The target is a DUF3006 domain-containing protein from an unclassified Thioalkalivibrio.

Target sequence: MSIDKPERGMVDAFEGEWARVIMGEPGYESAQIVPRARLPEDTRVGDVMRVWCPKDVPLEQAAFQFDEQETAEARRRIRSKLDRLRQRQT

Starting antibody Fv, numbered sequentially along each chain: VH: QVQLQQSGAELSKPGASVKMSCKASGYTFTSFSMHWIKQRPGQGLEWIGYISPHDGKTEYNQNFKDKATLTADKSSSTAYMELSSLTSEDSAVYYCARNNYGLDYWGQGTTLTVSS VL: DIQLTQSPSSLAVSAGDNVTMSCKSSQSLFFETFNKNALAWYQQKPGQSPKLLIYWASTRQSGVPDRFTGSGSGTDFTLTISRVQVEDLAIYYCHQLPKGSTFGGGTKLEIK

Predicted structure:
């Protein structure tokens, strides 16, 4: 038995008990809806998760783990884009 | 297999309180919210509220805010509902149900009879 | 608050018939964030707990026969049961969840 690498999931939105998670790498993303309770406590929009979904098992049975490194990297990319936009709009 | 086992029938007097339970098995209790539903004899389904066991978050139907209190115990995988200041209008079957992409598993119901 | 109005309140049909029942919402149940209509259908047979049939308006829950079909969008939703069986005797409820939670009043299906 080999352990598969986890998939990347970025939390994009909340509505009540539901979350939208953008699965996959940039450029190959798909949006998925999962119960909010499946996500780690205190999850916020913009958080990036490691997602373990066993083969042939629905996403609602996947494990979600906060990825501190990827979350920080994603937020740095957003900040850099905003800084460039402010400089251009002077 | 997912199973929700509710506590047994209750007979109570007006003005009292009652606490009923819903024990979950066959799935990760903290990964799904638990909803509670009231059904009076011969009547439809009325939503009471839910609790998210992993963080204790609750939401209530406005009509039940001063009537019902929802709690959960992660260590025993058990959700609880307490009903206070009982009246005959509280006589009903009460269901717990797990929310996934809808209320996909339901308990067998707890019958509460409030008699003077 | 969202109100769900089901019609008819009851109906009686013969085994083998096709049956259609309606659920109308006072507000749209289409959630642009999720690109889904947040409506579910439940079956409650006499003396039993409710059972989920359909979620997201048209997706059948696992184990539900394909003769149960959910359709509709926005404010108007329909449950269709083709080739009704005697065991389909039940009350059918519609339900919405992300904007609070609301059940419709139910449609009672009887088999002649």
């Amino acid at each position: 038995m080999s352990i598969d690498k986890p998939e990347r999931g970025m939390v994009d939105a909340f509505e009540g008990e539901w979350a939208r998670v953008i699965m996959g790498e940039p450029g190959y993303e798909s949006a998925q809806i999962v119960p909010r309770a499946r996500l780690p406590e205190d999850t916020r929009v913009g958080d990036v998760m490691r997602v373990w979904c066993p083969k042939d098992v629905p996403l609602e049975q996947a494990a979600f783990q906060f990825d501190e490194q990827e979350t920080a990297e994603a937020r740095r990319r957003i900040r850099s884009k905003l800084d460039r936009l402010r400089q251009r709009q002077t | 297999q997912v199973q929700l086992q509710q506590s047994g029938a209750e007979l109570s007097k007006p003005g009292a309180s009652v606490k009923m339970s819903c024990k979950a098995s066959g799935y990760t209790f903290t990964s799904f919210s638990m909803h509670w539903i009231k059904q009076r004899p011969g009547q439809g389904l009325e939503w009471i509220g839910y609790i998210s066991p992993h963080d204790g978050k609750t939401e209530y139907n406005q009509n039940f805010k001063d009537k019902a209190t929802l709690t959960a115990d992660k260590s025993s995988s058990t959700a609880y509902m307490e009903l206070s200041s009982l009246t005959s209008e509280d006589s009903a079957v009460y269901y717990c149900a797990r929310n996934n992409y809808g209320l996909d598993y339901w308990g067998q119901g707890t019958t509460l009879t409030v008699s003077s | 608050d969202i109100q769900l109005t089901q019609s008819p309140s009851s109906l009686a049909v013969s085994a083998g018939d096709n049956v259609t029942m309606s659920c109308k919402s006072s507000q749209s149940l289409f959630f642009e964030t999720f690109n889904k209509n947040a409506l579910a259908w439940y079956q409650q047979k006499p003396g039993q707990s409710p059972k989920l049939l359909i979620y997201w308006a048209s997706t059948r829950q696992s184990g539900v026969p394909d003769r149960f079909t959910g359709s509709g969008s926005g404010t108007d939703f329909t449950l269709t049961i083709s080739r009704v069986q005697v065991e389909d005797l039940a009350i059918y409820y519609c339900h919405q969840l992300p904007k609070g939670s609301t059940f419709g009043g139910g449609t009672k299906l009887e088999i002649k």

Every structure and outcome here is computed, and none rests on a binding measurement.

## Round 1: heavy Y50I

Heavy Y50, in CDR-H2, rests against target E17. Set against the starting design, the Y50I variant is predicted to bind less well, so the start remains the incumbent. The variant cannot be placed on the target reliably, which leaves its contacts unknown. A short, branched isoleucine may be a poor substitute for the reach and polar tip of tyrosine beside a glutamate.

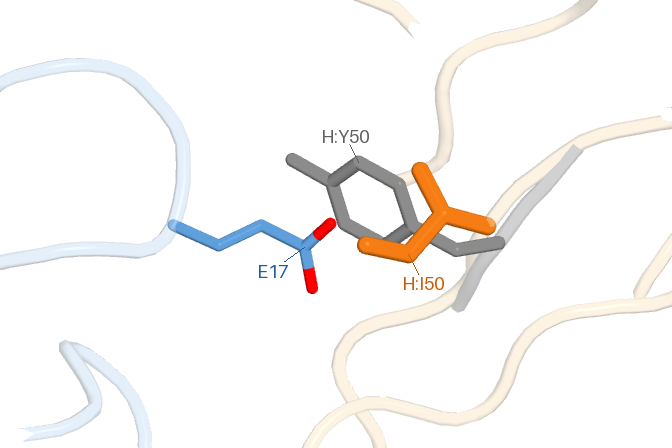
Heavy Y50I near target E17, with the variant laid onto the earlier pose, the old side chain in gray, the new one in orange and the target in blue. Each close-up shows one of several predicted models, with close polar atoms joined by dashes; the discussion ignores those that don't recur across predictions.

## Round 2: heavy S31G + S33Y

Both serines lie in CDR-H1. Heavy S31 leans on target R38 and shares a backbone-to-backbone hydrogen bond with it, while heavy S33 hydrogen-bonds to target E17. In a word, the prediction for this pair is worse, and it is dropped. Again no dependable pose emerges. Tyrosine may be too bulky for the space beside E17, but the effects of the two edits cannot be separated.

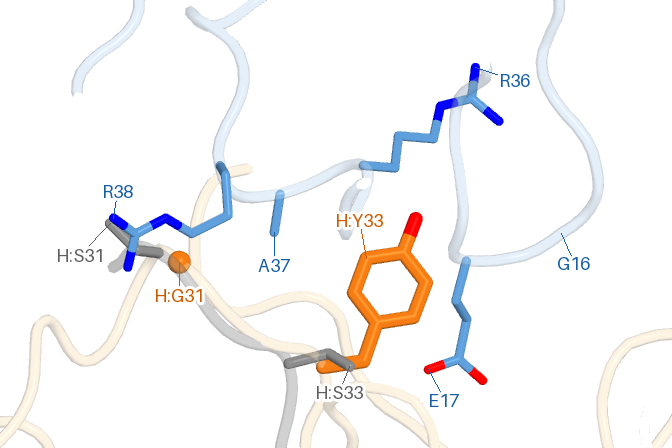
Heavy S31G + S33Y with target G16, E17, R36, A37 and R38.

## Round 3: heavy T30I + S31T

Heavy T30 only grazes target A37, and its CDR-H1 neighbor S31 holds target R38. As a result of these edits, predicted affinity is lost, and the incumbent stays. The variant's position on the target is uncertain, so there are no contacts to explain the loss. Both edits add bulk, which might disturb the loop's approach to R38.

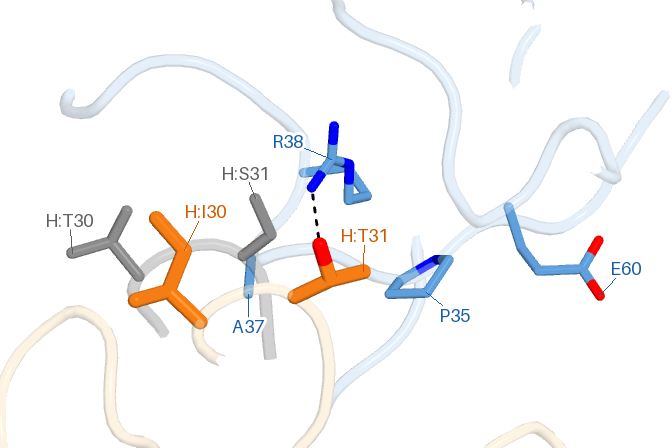
Heavy T30I + S31T with target P35, A37, R38 and E60.

## Round 4: heavy F32M

The ring of heavy F32, in CDR-H1, lies against target R38. All told, the F32M variant is expected to bind more weakly, and it is set aside. It has no trustworthy pose either. Arginine often associates with aromatic faces, and my guess is that a flexible methionine offers a poorer surface.

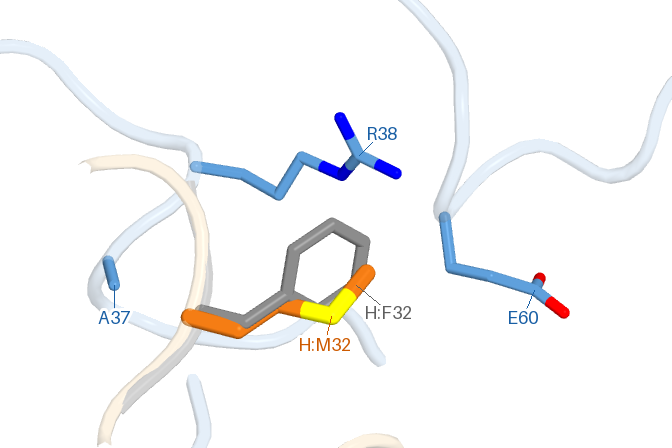
Heavy F32M with target A37, R38 and E60.

## Round 5: light F31K

Light F31, in CDR-L1, presses against target E15. Compared with the incumbent, the lysine variant shows superior predicted binding and takes its place.

The lysine keeps the contact with E15. Light T33 gains a hydrogen bond to that glutamate and light W56 meets target W18, although heavy Y101 loses its packing against target E60. A positive side chain probably suits this acidic spot better than a hydrophobic ring, even though no salt bridge appears.

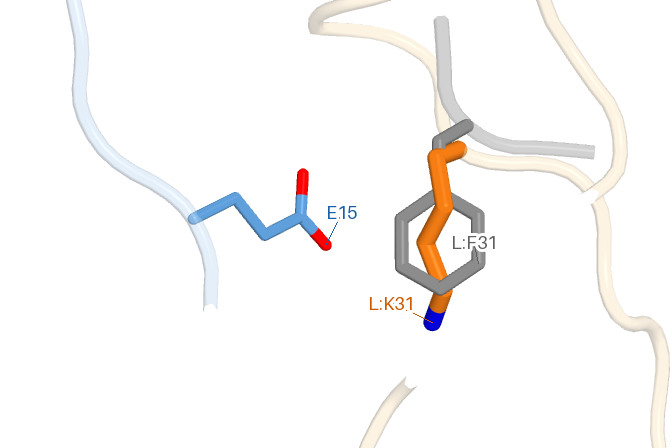
Light F31K beside target E15.

## Round 6: light L97Q

Light L97, in CDR-L3, sits against target W18. The computed verdict on L97Q is better, and the edit joins light F31K in the incumbent. Glutamine still touches W18, and the adjacent light P98 now reaches target E15. An amide may be more comfortable than leucine near this acidic loop, but such a small change in contacts does little to explain the gain.

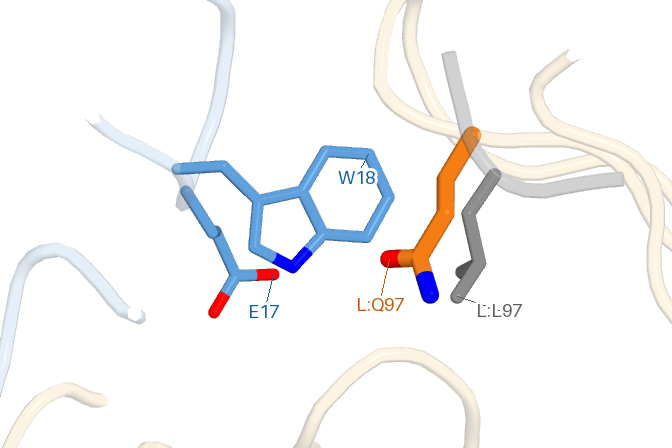
Light L97Q with target E17 and W18.

## Round 7: heavy S52N + Y101K

Heavy S52, in CDR-H2, just brushes target A37. Heavy Y101, in CDR-H3, nestles among target W18, I33, P35 and E60 and hydrogen-bonds to the backbone of I33. With these edits a great deal of predicted affinity is lost, and neither is kept.

The asparagine remains as peripheral as the serine was. The lysine only skims W18, I33 and E60, the backbone bond is gone, and light T33 loses its packing against target R20. I suspect the missing ring, since a slender, charged chain fills a largely hydrophobic patch poorly, though the pair does not isolate it.

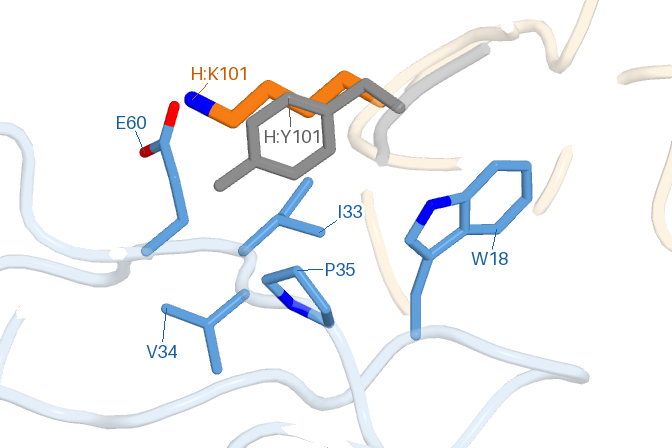
Heavy Y101K with target W18, I33, V34, P35 and E60.

## Round 8: heavy F32W + S33D

In the incumbent, heavy F32 now makes only glancing contact with target A37, E60 and Q61, while heavy S33 hydrogen-bonds to target E17. Altogether, the double variant is predicted to bind more strongly, and it becomes the incumbent.

The tryptophan lies against target R38, restoring an aromatic partner for the arginine. The aspartate touches E17, and heavy H35 now packs against that glutamate too. Trading a hydrogen bond for a nearby like charge would ordinarily be a cost. The larger ring may outweigh it, or nearby H35 may soften it, but neither edit can be credited alone.

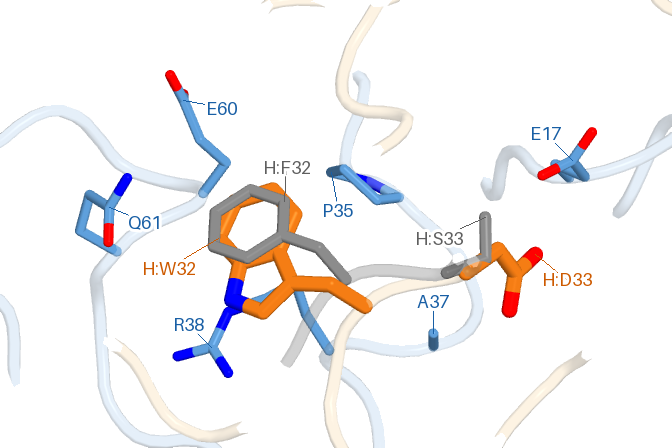
Heavy F32W + S33D with target E17, P35, A37, R38, E60 and Q61.

## Round 9: heavy S31G + H54K

Heavy S31 touches and hydrogen-bonds to target R38, and heavy H54, in CDR-H2, rests on target E41. Against the incumbent, the modelled binding of this variant is superior, and both edits are carried forward.

The lysine hydrogen-bonds to the backbone of target A37 and L39 and lies along A37 and E41. Backbone carbonyls at the end of a short helix are natural partners for its amino group. Glycine gives up the bond to R38 and keeps only faint contacts, while heavy W32 gains target P35. The lysine is the likelier contributor, though that is an inference. S31G also featured in the loss in round 2, so its effect depends on, or is masked by, the edits around it.

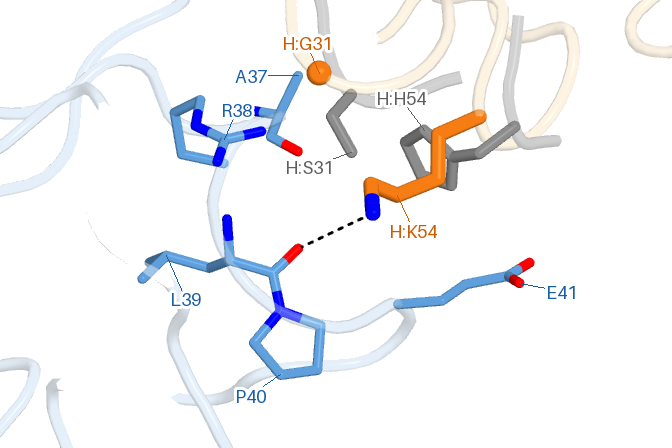
Heavy S31G + H54K with target A37, R38, L39, P40 and E41.

## Round 10: heavy Y101P

Heavy Y101 now spans target W18, I33, V34, P35 and E60, with hydrogen bonds to E60 and the I33 backbone. The prediction for proline is easily summed up: far worse. The incumbent stands.

Only a faint touch on W18 survives, and light F34 loses target A19. This single edit shows how much the prediction depends on the position. Proline lacks tyrosine's reach and hydroxyl, and it may also distort CDR-H3.

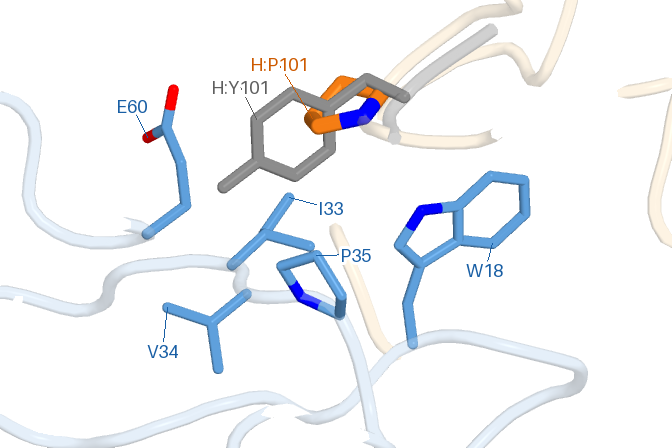
Heavy Y101P with target W18, I33, V34, P35 and E60.

## Round 11: light P98A

Light P98, in CDR-L3, sits against target E15, G16 and W18. With alanine there, predicted affinity is neither gained nor lost, and the incumbent keeps its proline. The alanine makes no lasting contact, but heavy N100 gains a hydrogen bond to target E60 and light K31 forms a salt bridge with E15. Either these compensate or the proline's contacts are worth little.

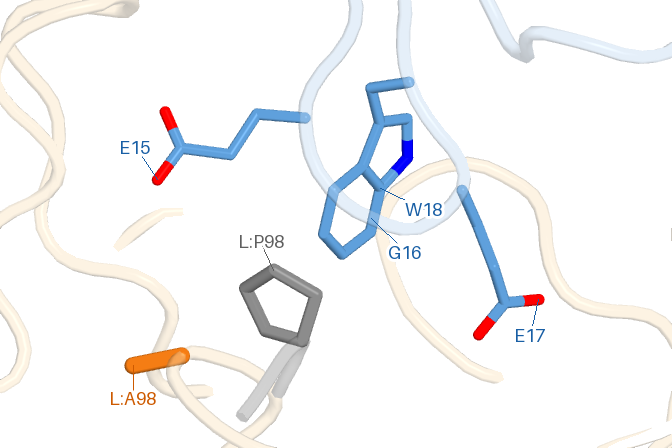
Light P98A with target E15, G16, E17 and W18.

## Round 12: light E32I

Light E32, in CDR-L1, is at the very edge of contact with target R20. On balance, the E32I variant is expected to bind no differently, and it is not adopted. Isoleucine is just as remote from R20. Since exchanging a charge for a hydrophobe changes so little, this side chain probably faces mostly solvent.

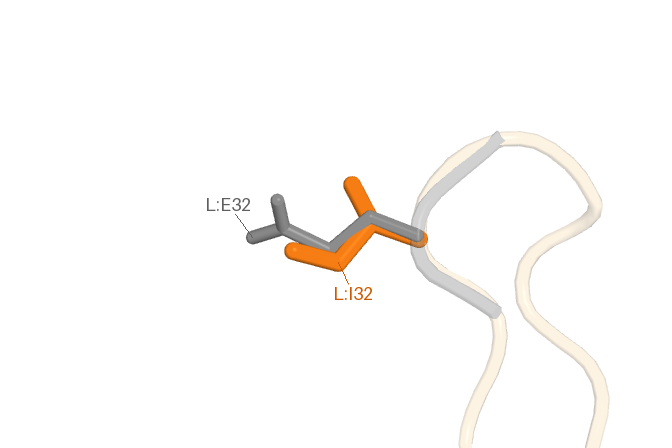
Light E32I, with no target residue close enough to be drawn.

## Round 13: light P98T

This edit again replaces the proline that meets target E15, G16 and W18. The variant's computed binding is indistinguishable from that of the incumbent, which stays.

Like alanine, threonine has no persistent contact, and the same links appear from heavy N100 to target E60 and from light K31 to E15. Heavy K57 also comes near the like charge of target R36. The position seems tolerant of small side chains, polar or not.

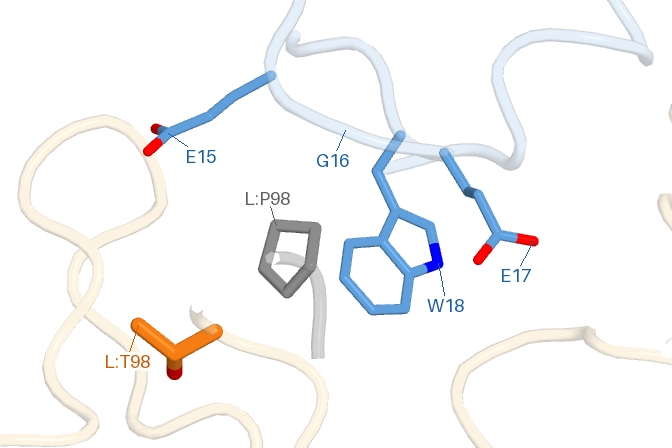
Light P98T with target E15, G16, E17 and W18.

## Round 14: heavy Y50F + D55L

In CDR-H2, heavy Y50 lies against target E17, and heavy D55 hardly reaches target E41. In short, the predicted result is much worse, and the pair is discarded.

Phenylalanine still touches E17 and leucine now meets E41, but heavy K54 loses its packing against target A37. Both edits strip polar groups from beside glutamates, and losing the aspartate might also unsettle the neighboring lysine. Either edit could be responsible.

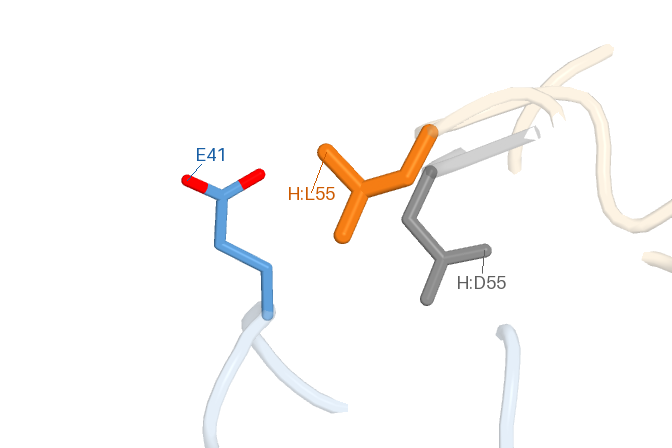
Heavy D55L beside target E41.

## Round 15: heavy Y50R + S52Y

Heavy Y50 contacts target E17, while heavy S52 makes only a passing contact with target A37. These edits cost a large amount of predicted affinity, so the incumbent is unchanged.

The new contacts look attractive: arginine forms a salt bridge with E17, and tyrosine lies against A37 and hydrogen-bonds to its backbone. However, heavy D33 and H35 lose their packing against E17, and heavy W32 loses target P35. Like charges also draw together, heavy D55 with target E41 and heavy E59 with E17. Light T33 gains packing against target E15, but the larger side chains seem to displace more than they add.

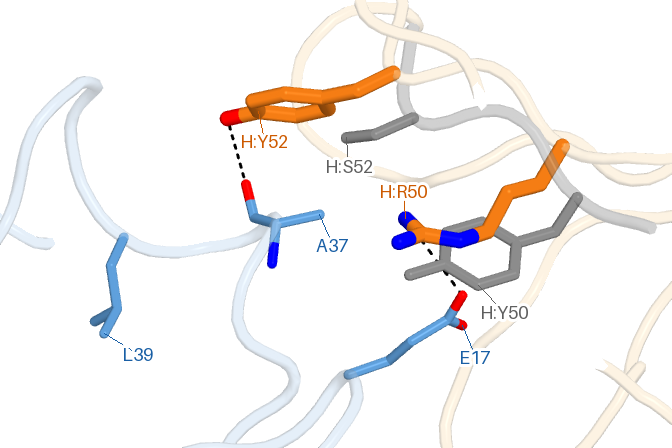
Heavy Y50R + S52Y with target E17, A37 and L39.

## Round 16: light F34E

Light F34, in CDR-L1, covers target E15, W18, A19, R20 and I33. All told, the F34E variant is predicted to bind far more weakly, and it is rejected. No reliable pose is found. Glutamate might in principle pair with R20, but it would remove a broad nonpolar contact and bring a negative charge toward E15, which plausibly accounts for the loss.

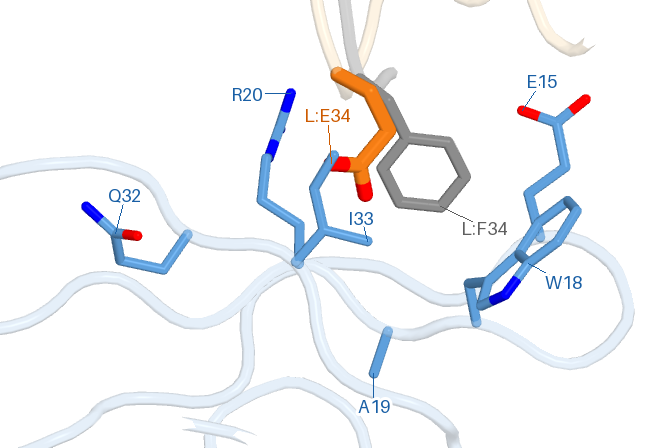
Light F34E, laid onto the earlier design's pose, with target E15, W18, A19, R20, Q32 and I33.

## Round 17: heavy Y101N

Heavy Y101 fills the patch formed by target W18, I33, V34, P35 and E60, hydrogen-bonding to E60 and the I33 backbone. Next to the incumbent, the asparagine variant has inferior predicted binding and is not kept.

Asparagine only brushes W18 and I33, although heavy N100 picks up a hydrogen bond to E60. The loss is milder than in the lysine and proline variants, but all three suggest that this patch needs tyrosine's broad ring and distant hydroxyl.

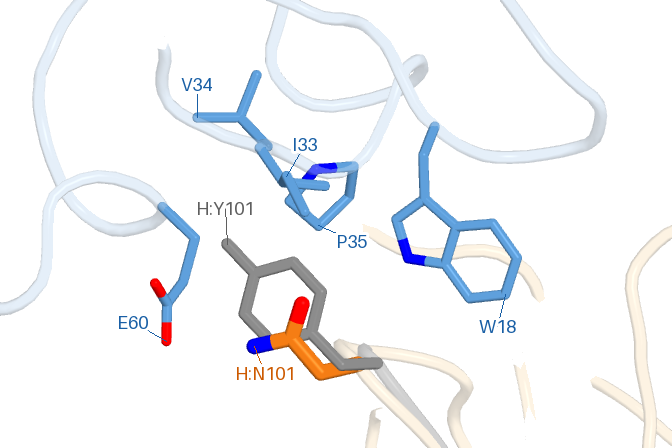
Heavy Y101N with target W18, I33, V34, P35 and E60.

## Round 18: light K31R

Light K31 has by now only a loose contact with target E15. If I had to give the prediction for K31R one word, it would be neutral, and the lysine stays. Arginine settles against E15 and forms a salt bridge, while heavy N100 bonds to target E60. The positive charge may be what counts here, with a well-formed ion pair adding little at a presumably exposed site.

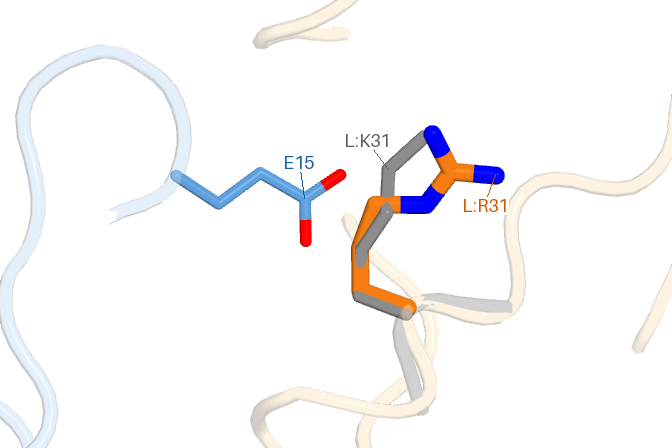
Light K31R beside target E15.

## What the predictions favor

The best design is the incumbent from round 9, carrying heavy S31G + F32W + S33D + H54K and light F31K + L97Q. It has a confidently modelled interface and is predicted to bind far better than the start.

Final sequence: VH: QVQLQQSGAELSKPGASVKMSCKASGYTFTGWDMHWIKQRPGQGLEWIGYISPKDGKTEYNQNFKDKATLTADKSSSTAYMELSSLTSEDSAVYYCARNNYGLDYWGQGTTLTVSS VL: DIQLTQSPSSLAVSAGDNVTMSCKSSQSLFKETFNKNALAWYQQKPGQSPKLLIYWASTRQSGVPDRFTGSGSGTDFTLTISRVQVEDLAIYYCHQQPKGSTFGGGTKLEIK

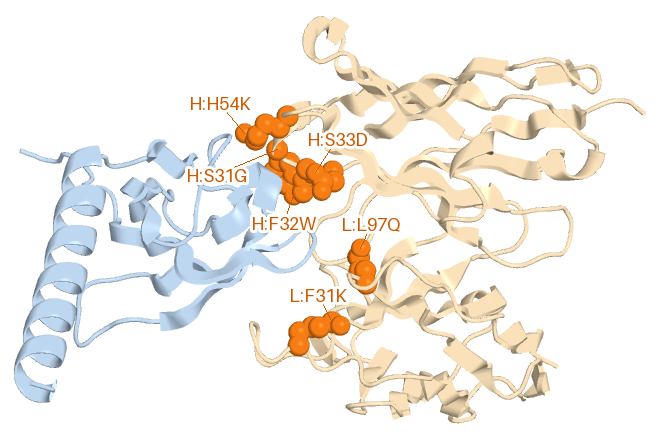
The final complex, with the target in pale blue, the binder in pale orange and the side chains that differ from the start as orange spheres.

The predictions favor aromatic anchors on the strand surface around target W18 and I33. Heavy 101 calls for tyrosine, which combines packing with hydrogen bonds, and light 34 for a broad ring such as phenylalanine. Light K36, W56 and Q97 complete that surface, with glutamine preferred to leucine at 97.

Around the anchors, they favor lysine or arginine at light 31, facing target E15, and an aromatic at heavy 32, facing target R38. Lysine at heavy 54 suits the backbone of target A37 and L39. That lysine, like heavy G31, W32 and D33, is supported only as part of a pair.

Target E17 is held by hydrogen bonds from heavy H35 and N99, with Y50 and D33 alongside. Every variant lacking heavy Y50 is predicted to be worse, and heavy 33 seems best kept small. Light 32 and 98 tolerate the replacements tried, without benefit.

The changes to avoid are replacing the aromatic anchors, crowding E17, and stripping polar groups from CDR-H2 where it faces target glutamates. A new salt bridge is no guarantee of a predicted gain, especially when established packing is lost with it.